# Designing a nanobody against DNAJC24

The target is DNAJC24 isoform 5 from Catarrhini.

Target sequence: MMAVEQMPKKDWYSILGADPSANISDLKQKYQKLILMYHPDKQSTDVPAGTVEECVQKFIEIDQAWKILGNEETKREYDLQRCGS

Starting nanobody, numbered sequentially along the chain: EVQLVESGGGLVQAGGSLRLFCAASGFTVSDVAIAWLRQAPGKRREWVALILRSGRTYYADSVKDRFTISRDNAKNTVSLQMNSLKPEDTAIYFCARLSLYEGILWGQGTQVTVSS

Predicted structure:
């Protein structure tokens, strides 16, 4: 039996750990907490279970989510596309 | 103003070398973490190398031992020495400042094409 590994769909709200009904102020707080958690300069010698690569990739994903959800126009466009799919 | 500008890209034969430069304006490169990333056609942007404020460096497994990231504080630049280039290294290469409060500042990118 062959397993097909599926890449998870990107859901920018779930990347920020936020409810889709969250306003931009709440989204900003989620973003700021995650950025601090994954910023490479903020990693101690006790690296999270992942690698440095994983932390950098998470940081980039969090920034990408914020570029969409942190602007009212791009968030509106994303929300429309998300609902229509 | 505050910006990053990449240079040094070009066409190179497989096995060859290139050195990319990332010039910073409006901030000091030694005060922040700087990364190199690359994006091949139709693919997601992927991380290549990182230099921390401390000067400590990290590399993606795909480029380890072939690429070297370094910082020149006098010129306010970060560079990426790329040796033993392969066709799969073909991509647009970006430098990025990883900031706690301002997100990621990207350069415009520089094209690297490795022919077989």
């Amino acid at each position: 039996m062959m397993a097909v590994e599926q890449m998870p769909k990107k859901d920018w709200y779930s990347i920020l750990g936020a409810d889709p009904s969250a306003n931009i102020s709440d989204l900003k707080q989620k973003y700021q907490k995650l950025i601090l958690m994954y910023h490479p300069d903020k990693q101690s010698t006790d690296v999270p279970a992942g690698t440095v690569e994983e932390c950098v990739q998470k940081f980039i994903e969090i920034d990408q989510a914020w570029k969409i959800l942190g602007n009212e126009e791009t968030k509106r466009e994303y929300d429309l596309q998300r609902c229509g799919s | 103003e505050v910006q990053l500008v990449e240079s040094g890209g070009g066409l190179v034969q497989a096995g060859g070398s290139l050195r990319l430069f990332c010039a910073a304006s409006g901030f000091t490169v030694s005060d922040v973490a700087i990364a190199w990333l690359r994006q091949a056609p139709g693919k997601r942007r992927e991380w290549v190398a990182l230099i921390l404020r401390s000067g400590r460096t990290y590399y993606a497994d795909s480029v380890k031992d072939r690429f070297t990231i370094s910082r020149d504080n006098a010129k306010n630049t970060v560079s990426l020495q790329m040796n033993s280039l392969k066709p799969e290294d073909t991509a647009i290469y970006f430098c990025a400042r990883l900031s706690l409060y301002e997100g990621i500042l990207w350069g415009q990118g520089t094209q690297v094409t490795v022919s077989s």

All structures and outcomes here are computed predictions, not experimental measurements.

## L to E at position 98

Problem: The starting nanobody is our template. What happens if CDR3 changes from L to E at position 98?

Solution: It is predicted to bind much worse. L98 packs against target P40 and F59, and its backbone hydrogen-bonds to H39. With E, no reliable pose emerges, probably because burying a charge against nonpolar rings is costly.

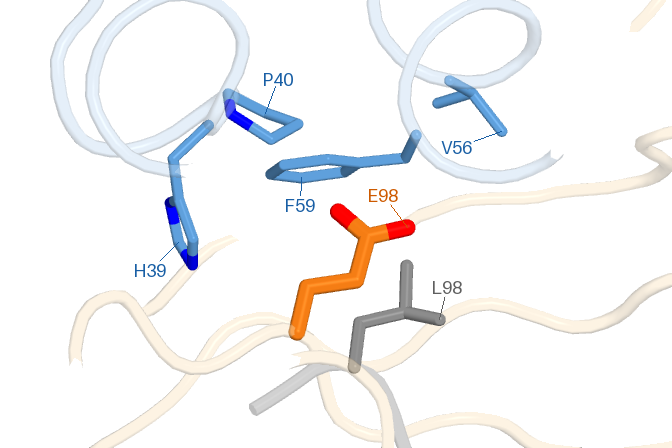
L to E at position 98, with the old side chain gray, the new one orange, and target H39, P40, V56 and F59 blue. Here and below, any dashes link polar atoms that lie close in one sampled model; the text counts only contacts that most of the models share.

## L to M at position 52, G to E at position 103

Problem: How does the template tolerate this CDR2 and CDR3 pair?

Solution: Predicted binding drops sharply. L52 rests on target P40, while G103 grazes Y31 and D63. The mutant has no dependable pose. E103 might repel target D63, but the mutations cannot be judged separately.

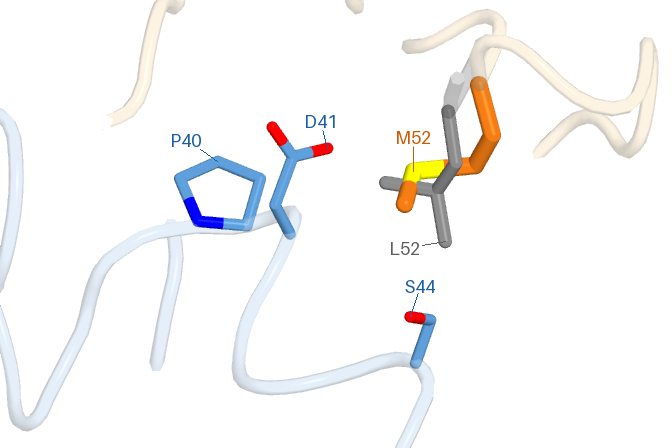
L to M at position 52, with target P40, D41 and S44.

## R to K at position 53, S to F at position 99, G to Y at position 103

Problem: What if CDR2 keeps its charge while CDR3 gains aromatic rings?

Solution: This is predicted to be very harmful. R53 packs against target D41 and hydrogen-bonds to it through the backbone; S99 and G103 hardly reach the target. The rings may crowd CDR3, though the mutant's uncertain pose cannot confirm it.

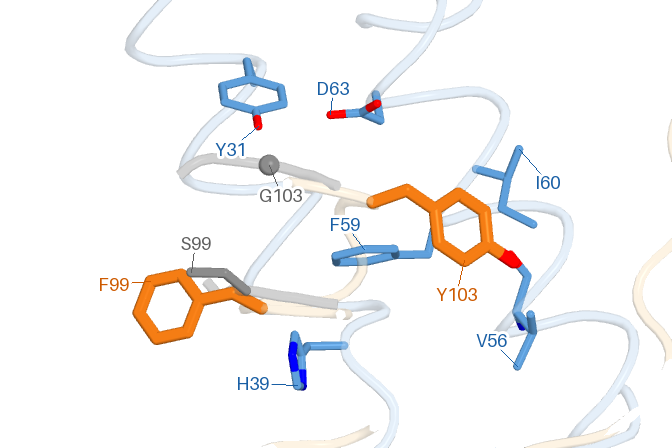
G to Y at position 103 and S to F at position 99, overlaid on the template's pose, near target Y31, H39, F59 and D63.

## L to R at position 52

Problem: Does a long, charged side chain suit this CDR2 position?

Solution: The mutation is predicted to boost binding. Where L52 only packs against target P40, R52 also lies against D41 and Q43 and hydrogen-bonds to the backbone of P40, Q43 and S44. Its hydrogen-bond donors likely suit the exposed carbonyls there. This design becomes the template.

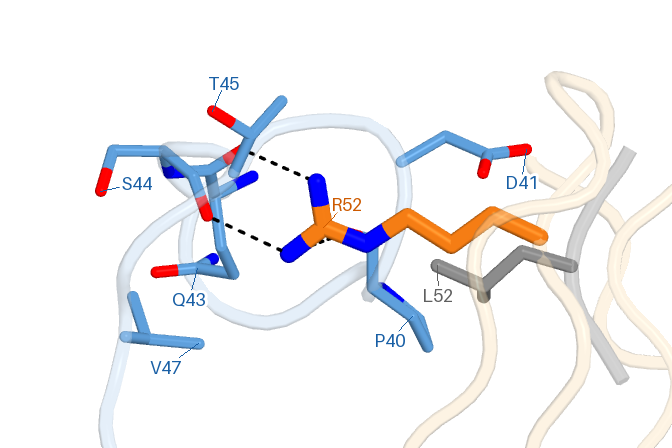
L to R at position 52, with target P40, D41, Q43 and S44.

## L to H at position 100, I to N at position 104

Problem: Can these CDR3 positions be more polar?

Solution: The design is predicted to bind far worse. L100 contacts target L36, H39 and K42, while I104 covers F59, I60 and D63. The mutant finds no convincing pose, plausibly because polar groups cover these largely greasy patches poorly.

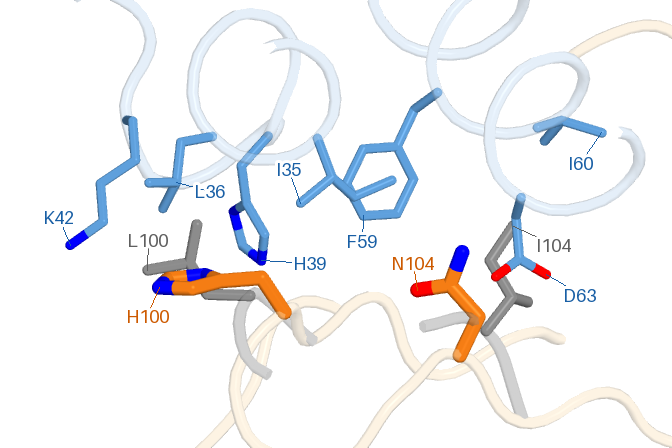
I to N at position 104 and L to H at position 100, with target L36, H39, F59 and I60.

## S to D at position 99, I to V at position 104

Problem: What do an acid and a shorter branched residue do in CDR3?

Solution: Together they are predicted to be helpful. D99, like S99, only brushes the target. V104 preserves the packing of I104 and its backbone hydrogen bonds to target D63 and K67. Binder L37 gains target I60 and binder L98 gains V56, suggesting a snugger fit. Both mutations enter the template, neither with sole credit.

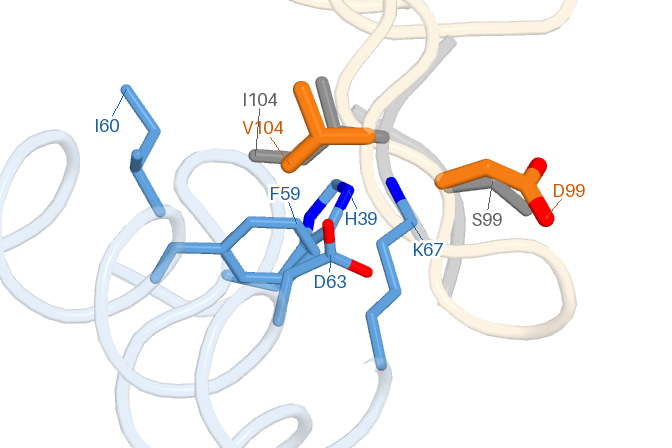
I to V at position 104 and S to D at position 99, with target H39, F59, I60, D63 and K67.

## D to Y at position 99

Problem: How about a ring in place of that acid?

Solution: It is predicted to diminish binding. Both residues merely skim target H39 and F59, and binder R52 stops packing against P40. The extra bulk adds no packing, but the contacts leave the loss largely unexplained. D99 stays.

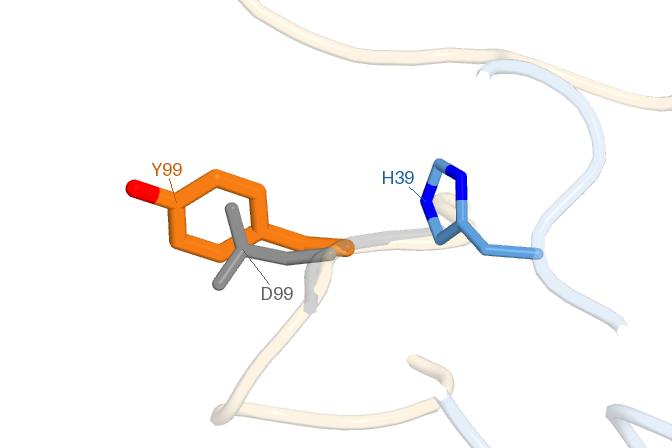
D to Y at position 99, with target H39.

## L to A at position 50, L to I at position 100, G to Q at position 103

Problem: What follows from trimming CDR2 while reshaping CDR3?

Solution: The design is predicted to bind much worse, with no trustworthy pose. L50 covers target P40 and V52, which A may be too short to reach. L100's packing is also at stake, and Q adds bulk where G103 scarcely contacts anything, so blame cannot be assigned.

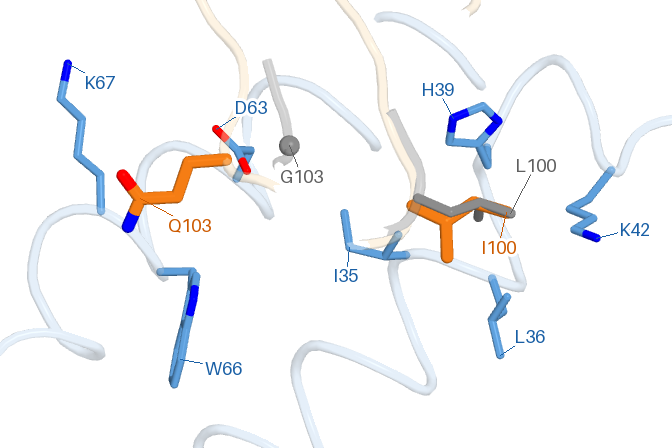
L to I at position 100 and G to Q at position 103, with target I35, L36, H39 and D63.

## V to N at position 32, R to Y at position 52, L to M at position 100

Problem: What happens with a mutation in each CDR?

Solution: The combination is predicted to be strongly harmful. Y52 packs against target P40 but lacks R52's hydrogen bonds. M100 trades target I35 and L36 for K42, and N32 loses V32's faint contact with D41. Binder R53 also loses its hydrogen bond to D41, and binder R44 approaches the like-charged target K9. Any of these could contribute.

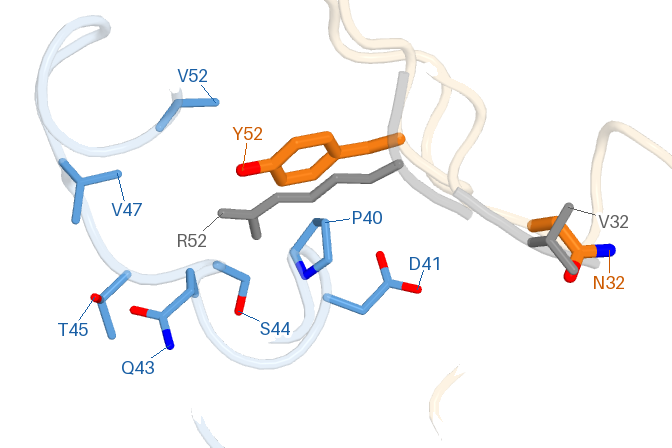
R to Y at position 52 and V to N at position 32, with target P40, D41, Q43 and S44.

## L to S at position 98, V to H at position 104

Problem: Will CDR3 accept uncharged polar residues here?

Solution: Predicted binding falls steeply, and the pose becomes uncertain. L98 and V104 together cover target V56, F59 and I60. S is probably too small, and H too polar, to replace that packing.

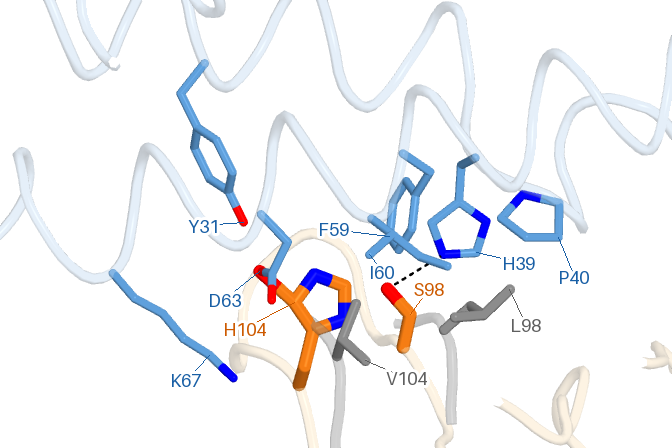
V to H at position 104 and L to S at position 98, with target P40, F59, I60 and D63.

## Y to H at position 58, Y to E at position 59, D to G at position 99

Problem: What if CDR2 exchanges its tyrosines and CDR3 sheds a side chain?

Solution: This design is predicted to bind better. H58 retains Y58's packing against target V52 but loses its hydrogen bond to the T45 backbone. Positions 59 and 99 remain peripheral, and binder W47 and R52 lose some packing. The contacts do not explain the gain. All three mutations join the template.

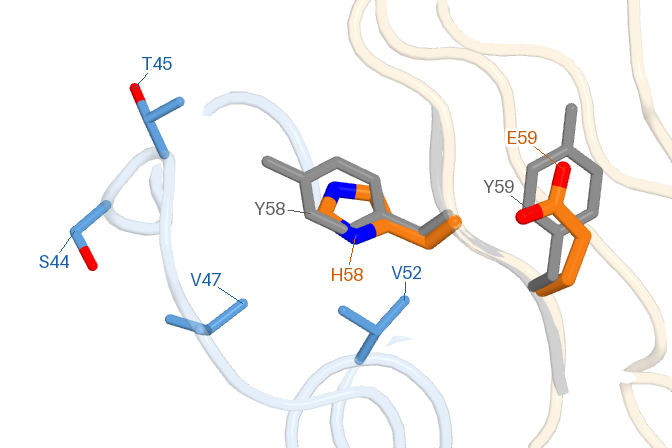
Y to H at position 58 and Y to E at position 59, with target S44, T45, V47 and V52.

## A to K at position 33, V to N at position 104

Problem: How does the template respond to a charge in CDR1 and an amide in CDR3?

Solution: The pair is predicted to diminish binding greatly, leaving no reliable pose. A33 sits at the edge of target H39 and D41, where K may not fit. N104 also removes a nonpolar partner for target F59 and I60.

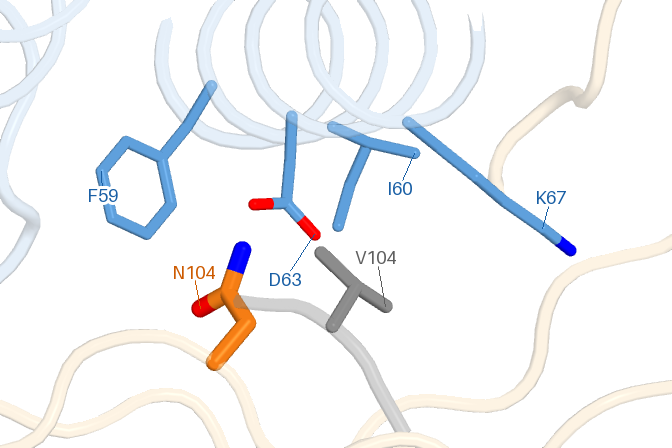
V to N at position 104, with target F59, I60, D63 and K67.

## L to I at position 100

Problem: Are these isomers interchangeable when nothing else changes?

Solution: The swap is predicted to be harmful. L100 packs against target I35, L36 and H39; I100 keeps only H39. Branching nearer the backbone apparently fits less well, despite a new salt bridge between binder R56 and target D46.

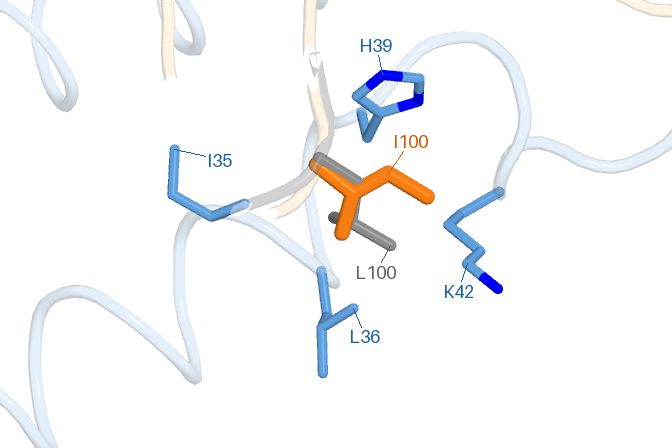
L to I at position 100, with target I35, L36, H39 and K42.

## R to F at position 52, E to F at position 59, L to Q at position 98

Problem: What comes of aromatic rings in CDR2 and an amide in CDR3?

Solution: The design is predicted to bind far worse and has no credible pose. F52 cannot supply R52's side-chain hydrogen bonds, and Q98 puts a polar group where L98 meets target P40, V56 and F59. Either could matter, as could replacing the peripheral E59.

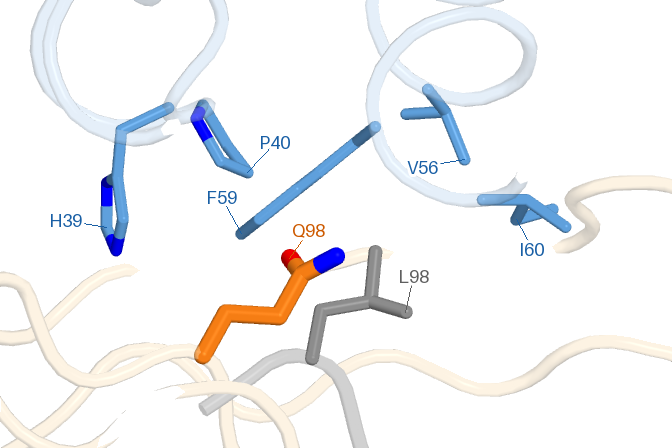
L to Q at position 98, with target H39, P40, V56 and F59.

## G to D at position 99, L to N at position 100

Problem: What if the earlier acid returns beside an amide?

Solution: Together they are predicted to diminish binding. Position 99 still only grazes the target, while N100 keeps L100's contacts with target L36 and H39 but loses I35. Poorer nonpolar packing is plausible, though neither mutation is isolated.

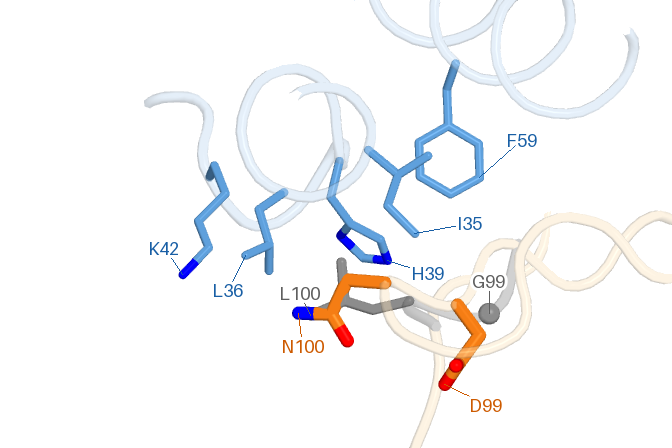
L to N at position 100 and G to D at position 99, with target I35, L36, H39 and F59.

## E to P at position 59

Problem: Does proline make a difference at this CDR2 position?

Solution: It is predicted to be very harmful. Both residues just brush target A49, yet binder L50 loses its packing against target V52, and binder R56 against T45. Proline's restricted backbone may distort the strand supporting them.

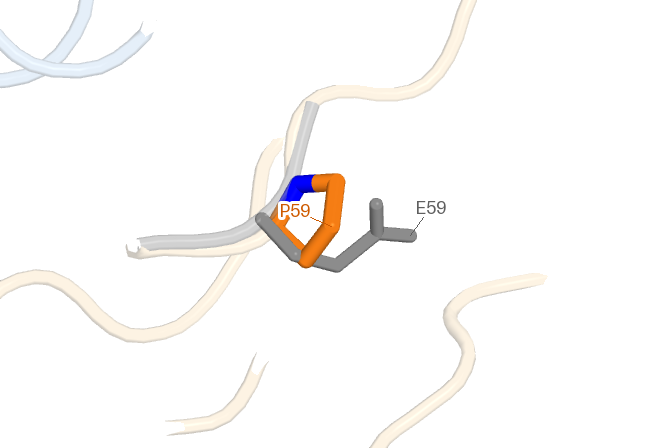
E to P at position 59, with no target residue near enough to draw.

## What this target wants

The best design carries R52, H58, E59, G99 and V104. It is predicted to bind much better than the starting nanobody, with a confidently modelled interface.

Final sequence: EVQLVESGGGLVQAGGSLRLFCAASGFTVSDVAIAWLRQAPGKRREWVALIRRSGRTHEADSVKDRFTISRDNAKNTVSLQMNSLKPEDTAIYFCARLGLYEGVLWGQGTQVTVSS

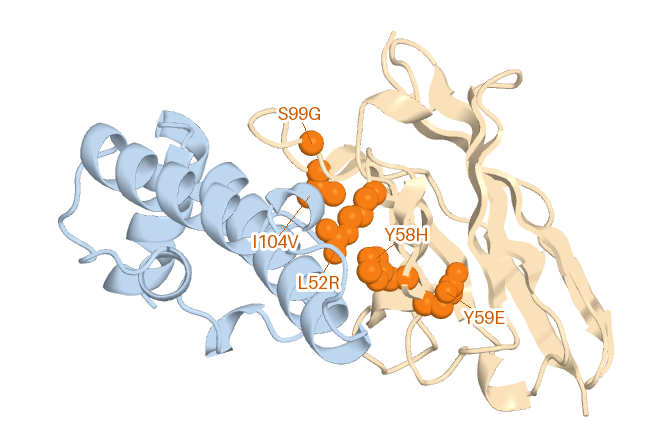
The final complex, with the target pale blue, the binder pale orange and the mutated side chains as orange spheres.

The predictions favor aliphatic side chains in CDR3: L98 against target P40, V56 and F59, L100 against I35, L36 and H39, and V104 against F59 and I60. In CDR2, they favor R52, which hydrogen-bonds to the target backbone at P40, Q43 and S44. Binder W47, L50 and H58 cover target V52, while L37 and W106 meet I60.

They disfavor E at binder position 98, I at 100, Y at 99 and P at 59. Polar residues at 98, 100 or 104, rings at 52 and replacements for G103 also fare poorly, although that evidence comes mostly from combined mutations.